Supplementary Note: Sequential mutations of a nanobody against an HTH dtxR-type domain-containing protein from Enterococcus

The target was an HTH dtxR-type domain-containing protein from Enterococcus, and the chain used may be one domain of it. Proteins of the DtxR family are typically metal-dependent, DNA-binding transcriptional regulators.

Target sequence: MGTFSAEKEEYLKLISHYQNQNGIARTGHLAKKLSITKSSVTEMLQKLSKENFVKYVPYQGVYLTEKGVRYITYLNKKQMLLSCFLENSLKCSEEEMEGILDELEHIQNEVFFDKLEQYLKEV

The binder was a nanobody (VHH) of 122 residues, numbered sequentially along the chain rather than by an antibody scheme.

Starting binder sequence: QVQLVESGGGLVQAGASLRLSCAASGSTDKDGLDLMGWYRQAPGKQRELVAAILVEIGMTNYADSVKGRFTISRDRAKNMVYLQMNSLKPEDTAVYYCNFDSLRGPDVETSWGQGTQVTVSS

Backbone model:
């Protein structure tokens, strides 16, 4: 599963979440939430910064670049499409959906999501 | 390419309501679901998602800070998206931007409006 990947996407989602709460994401918050060391978080943030998804400011925090915001918007659309499919087509309960969403949202094959969009328009 | 025009901002007291409107016009791609929504940016803060809607099917998503107070809706015939903002707080003060996205991948362009100011006094 050549993911950009699930791990990087989870970081971007979490960073976006802290920004939506009127804050800057800090390495300590990310480390605690992900249950990993601050050094592991710093390493990933450096990778994301090199790829221009985030602006990492050591000892201050991290925020999304314009590229990062675009990517999160894309992930949000994928999550909304999947949620609609799981709830309305597959009749999944809210509890069942959370785990399934976590697995499916990291699919990188855009043909799947194109077909899902077409399907949902017809339902 | 889509053009977006926001309206409905203003100065209100805490606890009041406002309704923002976003008119979309121009060329649209009918091949995918259009994602429209509202972002906001307060002075000194990052632009953040407030609410989004998949226009064709009506599915919505909200920031935790506005759940229960704000409602996004659309009028597909008029290509309009609305944000009903109830129980406004001083913390809601920001420039609100409408966003349109027919996203097909991470590199597809999005459209932004010019923004409408919402100011909530205590």
């Amino acid at each position: 599963m050549g993911t950009f990947s699930a791990e990087k996407e989870e970081y971007l989602k979490l960073i976006s979440h802290y920004q939506n709460q009127n804050g800057i994401a800090r390495t300590g918050h990310l480390a605690k939430k992900l249950s990993i060391t601050k050094s592991s978080v710093t390493e990933m943030l450096q990778k994301l910064s090199k790829e221009n998804f985030v602006k990492y400011v050591p000892y201050q925090g991290v925020y999304l670049t314009e590229k990062g915001v675009r990517y999160i918007t894309y992930l949000n659309k994928k999550q909304m499409l999947l949620s609609c499919f799981l709830e309305n087509s597959l009749k999944c309960s809210e509890e069942e959906m959370e785990g399934i969403l976590d697995e499916l949202e990291h699919i990188q094959n855009e043909v799947f999501f194109d077909k899902l969009e077409q399907y949902l328009k017809e339902v | 390419q889509v053009q977006l025009v926001e309206s409905g901002g203003g100065l209100v007291q805490a606890g009041a309501s406002l309704r923002l409107s976003c008119a979309a016009s121009g060329s649209t791609d009918k091949d995918g679901l259009d994602l429209m929504g509202w972002y906001r940016q307060a002075p000194g803060k990052q632009r953040e998602l407030v609410a989004a809607i998949l226009v064709e099917i009506g599915m919505t998503n909200y920031a935790d800070s506005v759940k229960g107070r704000f409602t996004i809706s659309r009028d597909r015939a008029k290509n309009m998206v609305y944000l009903q903002m109830n129980s406004l707080k001083p913390e809601d003060t920001a420039v609100y931007y409408c966003n349109f996205d027919s996203l097909r991948g991470p590199d597809v362009e999005t459209s932004w409006g010019q923004g409408t100011q919402v100011t909530v006094s205590s």

The target site was almost entirely helical, with Gly23 in a loop. It combined basic residues (Arg70, Lys77, Lys121), acidic ones (Glu66, Glu87, Glu94, Glu117), aromatic Tyr71 and Tyr74, and a less polar stretch around Met80, Leu81 and Cys84. All structures, and the outcomes judged from their interfaces, were computed predictions; nothing was measured. The starting binder, which served as the first reference, had no reliably predicted placement on the target. Each mutant was compared with the reference of the moment, and a mutant replaced it only where stated.

1. The first mutant carried Gly32Leu and Leu33Asp in CDR1, Asn61Gly in CDR2 and Asp101Glu in CDR3 of the binder. With these mutations, predicted association with the target seemed to deteriorate, and the reference was kept. Leu33Asp exchanged a hydrophobic side chain for an acidic one, whereas Asp101Glu preserved the charge. None of the four positions had a dependable placement before or after mutation, so the contacts did not explain the result.

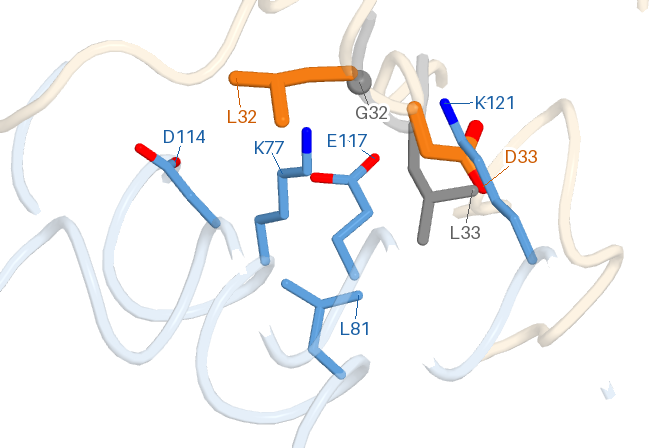
Close-up of Leu33Asp and Gly32Leu, with the old side chains in gray, the new ones in orange and target residues Lys77, Leu81, Asp114, Glu117 and Lys121 in blue. In every panel, a dashed line is a polar contact in that particular model; the text follows the consensus of the predictions, so the two can differ.

2. The second mutant combined Leu33Asn in CDR1 with Val108Pro in CDR3. Versus the reference, it was predicted to be probably the weaker binder, and neither mutation was carried forward. Leu33Asn replaced a hydrophobic side chain with a polar, uncharged one, and Val108Pro introduced a residue that restricts the backbone. With the complex still poorly defined, neither change could be tied to a contact gained or lost.

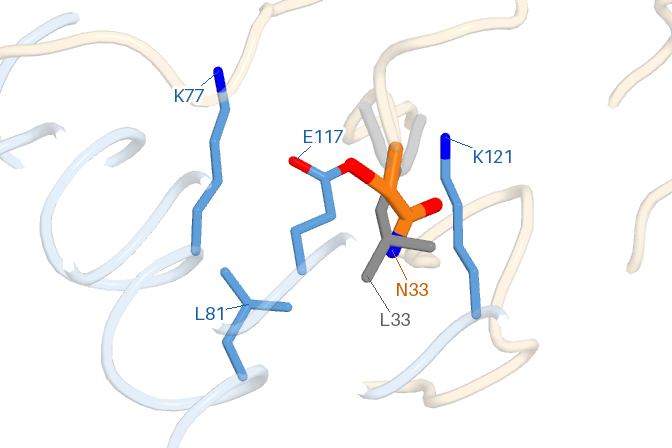
Close-up of Leu33Asn with target residues Lys77, Leu81, Glu117 and Lys121.

3. Leu33Met and Leu35Glu, both in CDR1, made up the third mutant. Together they were predicted to make the nanobody bind the target worse, so the reference stood. Methionine at 33 remained hydrophobic, while glutamate at 35 brought a negative charge to a previously nonpolar position. That charge may have been the more disruptive change, but the uncertain placement left this untested.

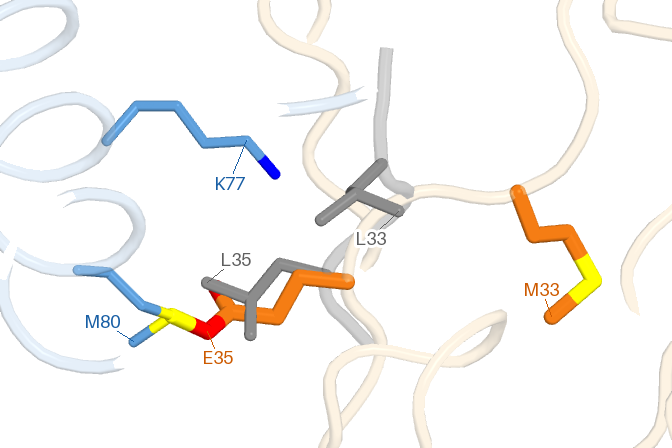
Close-up of Leu33Met and Leu35Glu, with the old binder laid onto the new pose, and target residues Lys77 and Met80.

4. The fourth mutant paired Leu33Tyr in CDR1 with Arg104Asn in CDR3. With both in place, recognition of the target was predicted to deteriorate, and the reference did not change. Tyrosine added an aromatic ring and a hydroxyl at 33, while asparagine removed the positive charge at 104. Neither side chain was reliably positioned in either model, so the cause remained open.

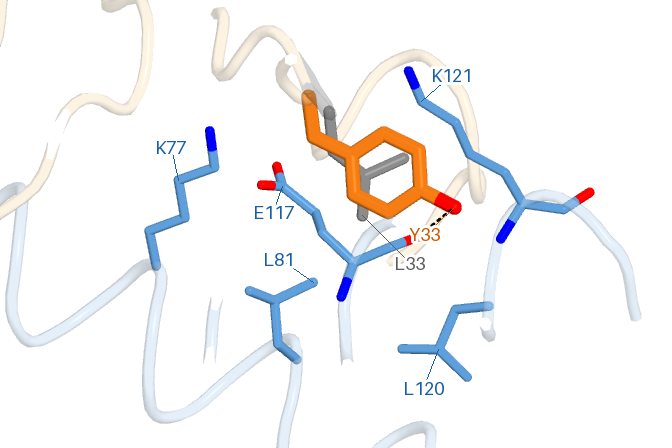
Close-up of Leu33Tyr with target residues Lys77, Leu81, Glu117, Leu120 and Lys121.

5. Leu54Val in CDR2 and Gly105Ser in CDR3 formed the fifth mutant. Its predicted affinity for the target decreased relative to the reference, which was retained. Both were modest substitutions: valine is a shorter hydrophobic residue than leucine, and serine adds a small polar side chain where glycine has none. No dependable contact was available at either position to account for the loss.

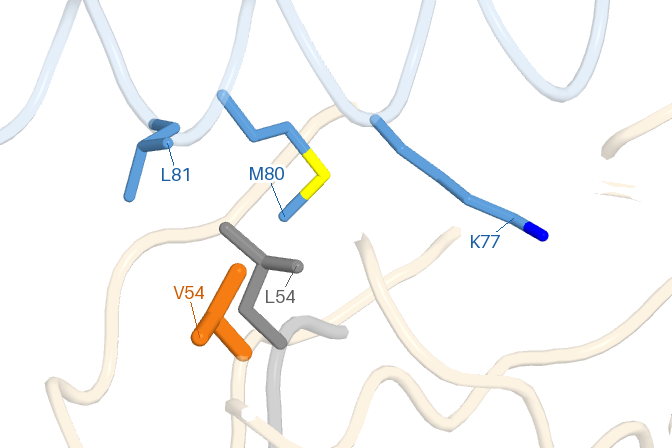
Close-up of Leu54Val with target residues Lys77, Met80 and Leu81.

6. The sixth mutant contained Ile57Phe in CDR2 and Pro106Tyr in CDR3. Binding was predicted to be weaker, and both mutations were dropped. Each placed a larger aromatic side chain in a loop. Extra bulk does not help unless the partner surface can accommodate it, but the unsettled models did not show whether this was the problem.

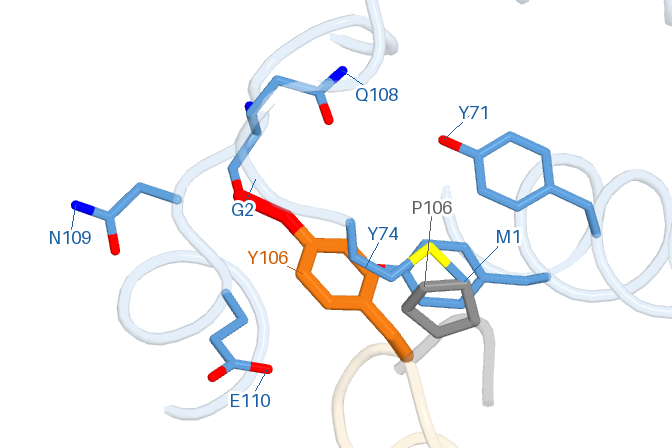
Close-up of Pro106Tyr with target residues Met1, Gly2, Tyr71, Tyr74, Gln108, Asn109 and Glu110.

7. Glu56Tyr and Ile57Glu, neighbors in CDR2, were combined in the seventh mutant. With this pair, the predicted association seemed to deteriorate, leaving the reference as it was. The mutations removed an acidic group at 56 and introduced one at 57, where a hydrophobic residue had been. Again, neither position was placed well enough for the contacts to explain the outcome.

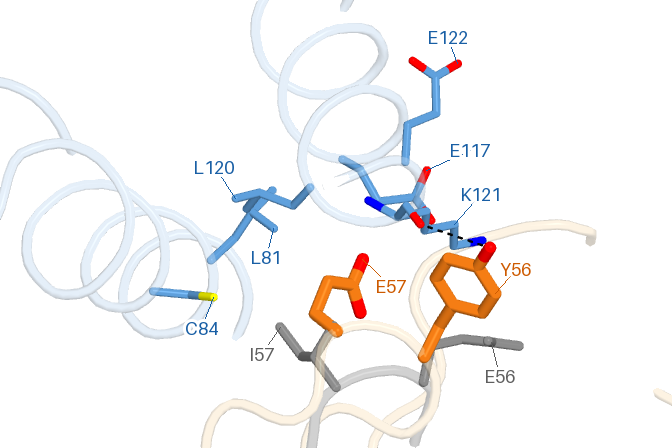
Close-up of Ile57Glu and Glu56Tyr with target residues Leu81, Cys84, Glu117, Leu120, Lys121 and Glu122.

8. The eighth mutant bore Asp31Thr in CDR1 and Leu54Phe in CDR2. Versus the reference, it was predicted to be probably an equally good binder, and the reference was not replaced. Phe54 was now modelled against target Met80, a plausible hydrophobic pairing, whereas Thr31 made no lasting contact. Any benefit from the new packing was evidently too small to change the overall prediction.

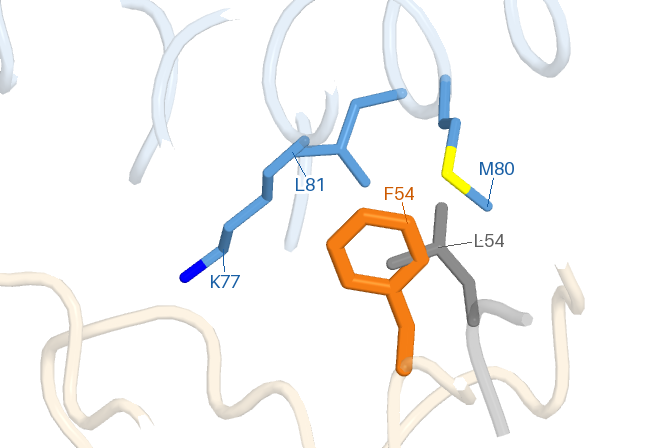
Close-up of Leu54Phe with target residues Lys77, Met80 and Leu81.

9. Leu35Met in CDR1 and Met59Tyr in CDR2 gave the ninth mutant. The pair was predicted to make the nanobody bind the target far better, and both mutations entered the new reference. Met35 lay against target Asn76, Lys77 and Met80. The Tyr59 side chain hydrogen-bonded to the backbone of Ser83 and to Glu87, and also packed around Ser83, Cys84, Glu87 and Asn88. Tyrosine can combine aromatic packing with polar contacts, which probably suited this mixed surface, although the two mutations were not separated.

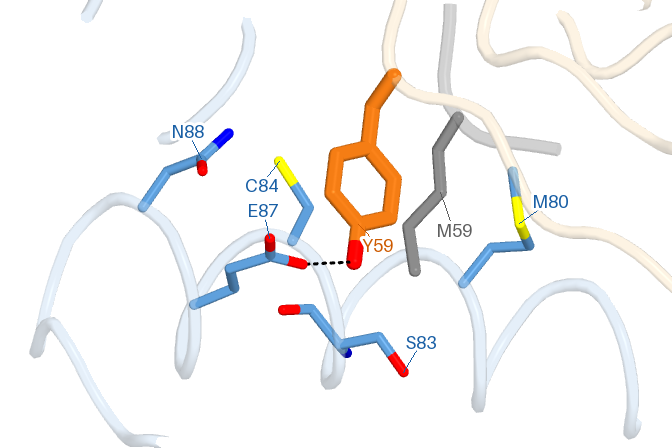
Close-up of Met59Tyr with target residues Met80, Ser83, Cys84, Glu87 and Asn88.

10. The tenth mutant carried Tyr59Trp in CDR2 and Thr110Phe in CDR3. With both changes, recognition of the target was predicted to deteriorate greatly, and the reference was kept. Trp59 retained the hydrogen bond to Glu87 and reached Met80, but lost the one to the Ser83 backbone and its packing on Glu87 and Asn88. Phe110 settled against Arg70, Thr73 and Tyr74, where Thr110 had only grazed the first two. The added aromatic contact at 110 apparently did not compensate for the losses elsewhere, which included Met35 against Asn76.

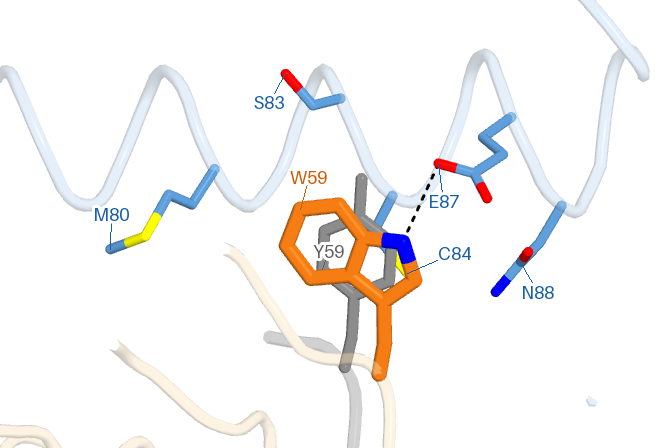
Close-up of Tyr59Trp with target residues Met80, Ser83, Cys84, Glu87 and Asn88.

11. Leu103Ile and Arg104Lys, adjacent in CDR3, formed the eleventh mutant. Its predicted affinity for the target increased relative to the reference, and both mutations were carried forward. Ile103 packed against Thr73, Tyr74 and Lys77, whereas Leu103 had made only slight contact with Lys77. Lys104 lost the salt bridge that Arg104 had formed with Glu117. The binder also shifted, giving Asp34 a salt bridge with Lys77, albeit near the like-charged Glu117, and bringing Glu56 against Lys121. These gains probably outweighed the lost contacts, but the shift prevented credit from being assigned to either mutation.

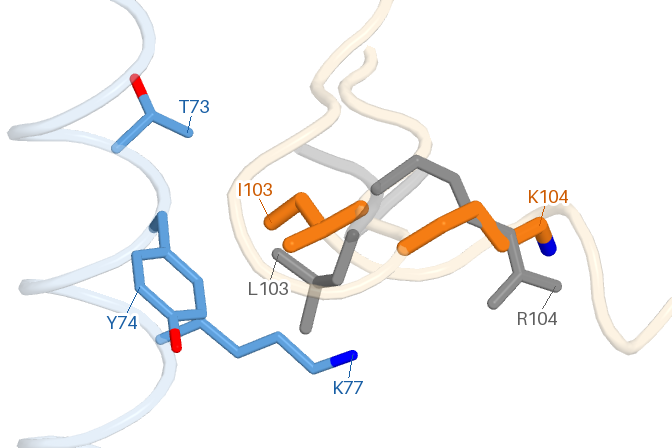
Close-up of Leu103Ile and Arg104Lys, with the old binder laid onto the new pose, and target residues Thr73, Tyr74 and Lys77.

12. The twelfth mutant combined Glu109Asp and Thr110Trp in CDR3. Binding was predicted to be weaker, and the reference remained in place. Trp110 gained packing on Val69 and Arg70, while residue 109 made no steady contact in either form. Elsewhere, Asp34 lost its salt bridge with Lys77 and Glu56 its packing on Lys121, although Leu33 gained contacts with both lysines. The lost charge pairing may have offset the tryptophan's new contacts.

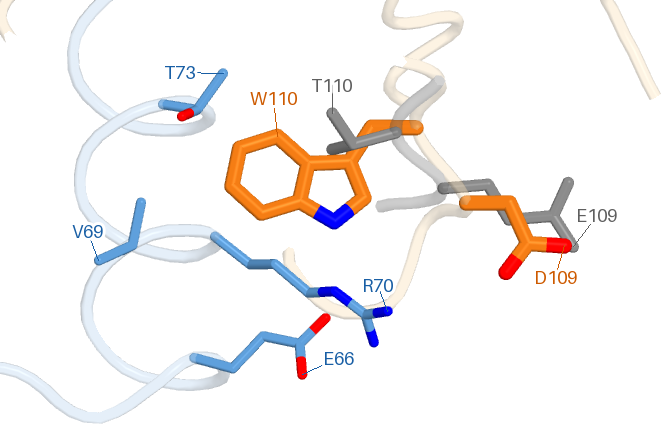
Close-up of Thr110Trp and Glu109Asp with target residues Glu66, Val69, Arg70 and Thr73.

13. Tyr59Met in CDR2 and Pro106Arg in CDR3 were joined in the thirteenth mutant. With them, the predicted association seemed to deteriorate, and neither was adopted. Met59 kept the packing on Met80, Ser83 and Cys84 but could not replace tyrosine's hydrogen bond to Glu87. Arg106 stayed against Tyr71 and Tyr74 and added a hydrogen bond to Gln108 and a salt bridge with Glu110 of the target. Asp34 again lost its pairing with Lys77. The new polar contacts at 106 were seemingly insufficient to offset these losses.

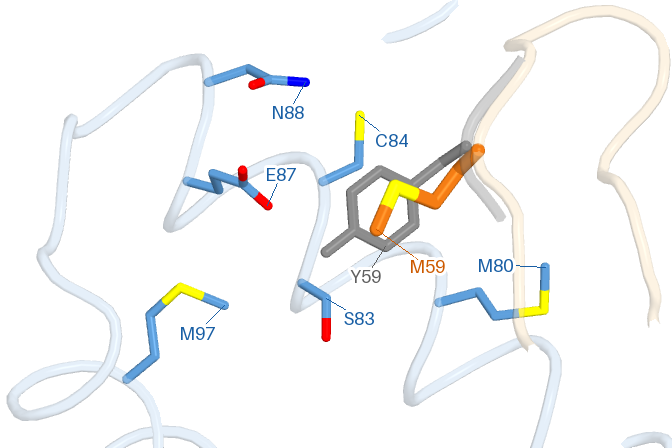
Close-up of Tyr59Met with target residues Met80, Ser83, Cys84, Glu87, Asn88 and Met97.

14. The fourteenth mutant contained Lys30Thr in CDR1 with Asp101Asn, Glu109Asp and Thr110Trp in CDR3. Versus the reference, it was predicted to be probably the stronger binder, and all four mutations were carried forward. Trp110 packed on Glu66, Val69 and Arg70, and Val108 gained contact with Tyr74. Asn101 stayed against Thr73, as Asp101 had, and Thr30 touched nothing steadily. Glu109Asp and Thr110Trp without the other two had been predicted weaker against this same reference, so adding Lys30Thr and Asp101Asn together changed the outcome. The direct contacts of those two residues did not show why.

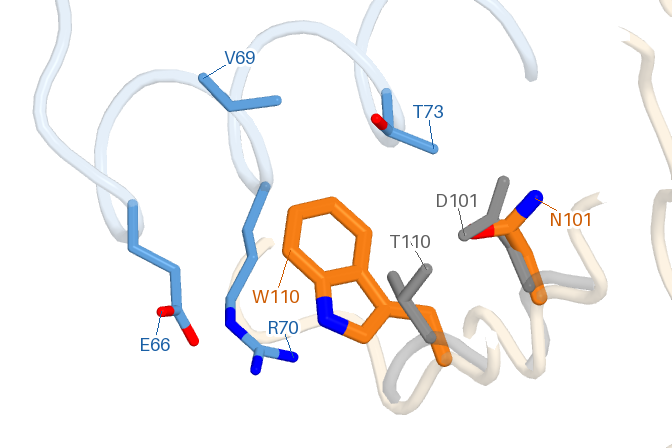
Close-up of Thr110Trp and Asp101Asn with target residues Glu66, Val69, Arg70 and Thr73.

15. Asp34Ser in CDR1, Leu54Phe in CDR2, and Ile103Tyr and Gly105Gln in CDR3 made up the fifteenth mutant. Together they were predicted to make the nanobody bind the target worse, and the reference was unchanged. Ser34 lost the salt bridge with Lys77, and Tyr103 kept Tyr74 but lost both its packing on Lys77 and its backbone hydrogen bond to that residue. Phe54 added Lys77 to its existing partners, Met80 and Leu81. The binder shifted, and Glu56 lost its salt bridge with Lys121. Weakened charge pairing was a likely contributor, though four simultaneous mutations obscured their individual effects.

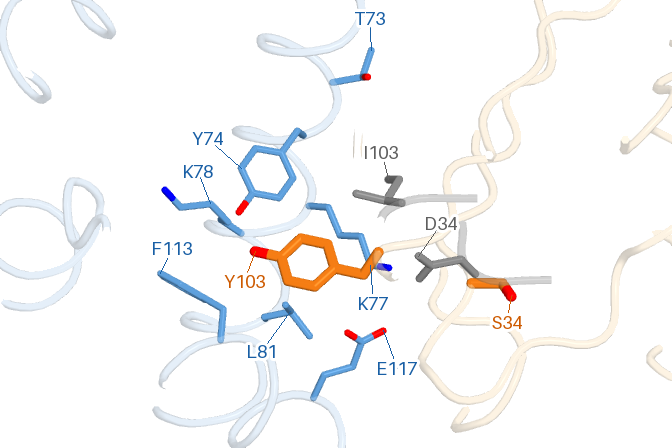
Close-up of Ile103Tyr and Asp34Ser with target residues Thr73, Tyr74, Lys77, Lys78, Leu81, Phe113 and Glu117.

16. The sixteenth mutant carried Ala52Gly and Tyr59Gly, both in CDR2. With these mutations, recognition of the target was predicted to deteriorate, and the reference was retained. Gly59 lost the hydrogen bond to Glu87 and nearly all of tyrosine's packing, leaving light contact with Met80 and Cys84. Gly52 also touched Met80 only weakly, where Ala52 had packed against it. Removing side chains from both positions probably left this part of the target poorly covered.

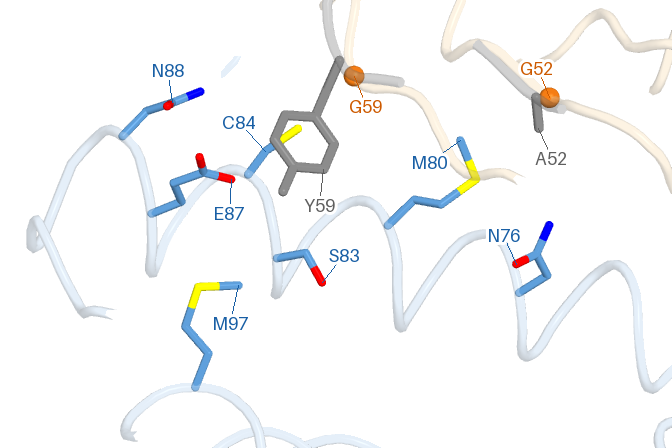
Close-up of Tyr59Gly and Ala52Gly with target residues Asn76, Met80, Ser83, Cys84, Glu87, Asn88 and Met97.

17. Tyr59Phe in CDR2 and Pro106Leu in CDR3 gave the seventeenth mutant. Its predicted affinity for the target decreased relative to the reference, and neither mutation was kept. Phe59 still packed on Ser83 and Cys84 but lost Met80 and, lacking tyrosine's hydroxyl, the hydrogen bond to Glu87. Leu106 preserved the contacts with Tyr71 and Tyr74. The missing polar contact at 59 was a plausible reason for the decline, although Met35 and Val108 also lost contacts.

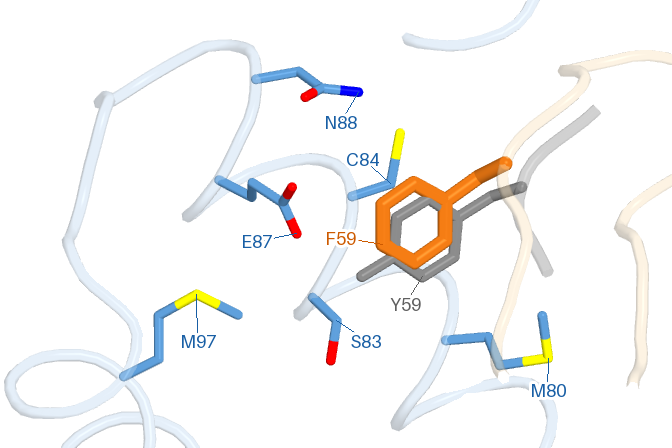
Close-up of Tyr59Phe with target residues Met80, Ser83, Cys84, Glu87, Asn88 and Met97.

18. The eighteenth mutant combined Glu56Gln in CDR2 with Pro106Phe in CDR3. Binding was predicted to be weaker, and the reference stood. Gln56, which lacks glutamate's charge, lost both the packing and the salt bridge with Lys121. Phe106 kept Tyr71 and reached Phe53 and Lys67 of the target, but gave up Tyr74. Asp34 also lost its salt bridge with Lys77, while Leu33 gained contacts with Lys77, Leu81 and Glu117. Loss of charge pairing with the two lysines probably contributed.

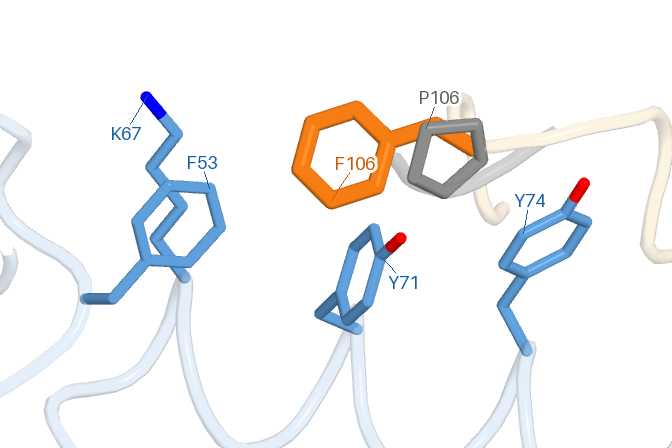
Close-up of Pro106Phe with target residues Phe53, Lys67, Tyr71 and Tyr74.

The best design overall was therefore the fourteenth mutant, predicted to bind far better than the starting nanobody. It carried Lys30Thr, Leu35Met, Met59Tyr, Asp101Asn, Leu103Ile, Arg104Lys, Glu109Asp and Thr110Trp.

Final binder sequence: QVQLVESGGGLVQAGASLRLSCAASGSTDTDGLDMMGWYRQAPGKQRELVAAILVEIGYTNYADSVKGRFTISRDRAKNMVYLQMNSLKPEDTAVYYCNFNSIKGPDVDWSWGQGTQVTVSS

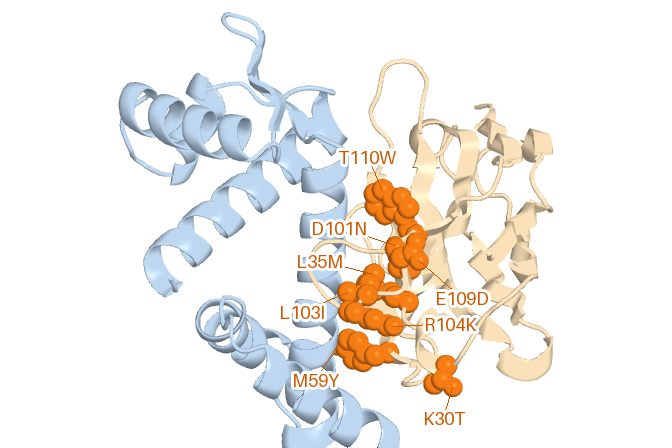
The whole final complex, with the target in pale blue, the binder in pale orange and the side chains that differ from the start as orange spheres.

The predictions favored a binder that matched the mixed chemistry of this helical surface. At position 59, they favored tyrosine, which joined packing on Met80, Ser83 and Cys84 to a hydrogen bond with Glu87. Tryptophan, methionine, glycine and phenylalanine there all accompanied weaker predictions, though each came with a second mutation. Nearby, small Ala52 and hydrophobic Leu54 covered Met80, and phenylalanine at 54 brought no demonstrated advantage.

Acidic side chains suited the basic patches: Asp34 paired with Lys77 and Glu56 with Lys121. Mutants that lost either pairing were predicted weaker, but always alongside other changes, and Asp34 also sat close to the like-charged Glu117. In CDR3, the predictions favored hydrophobic Ile103 beside Tyr74 and Lys77, Pro106 against the two tyrosines, and Val108 across Arg70, Thr73 and Tyr74. Larger or charged replacements at 106 brought no net gain in the combinations examined. Trp110 covered Glu66, Val69 and Arg70, but its value depended on its companions.

The main things to avoid were removing the side chain at 59, giving up acidic groups opposite the lysines, and assuming that additional aromatic bulk would strengthen binding. Because most mutations were made in combination, these remain preferences of the models, to be tested individually and by experiment.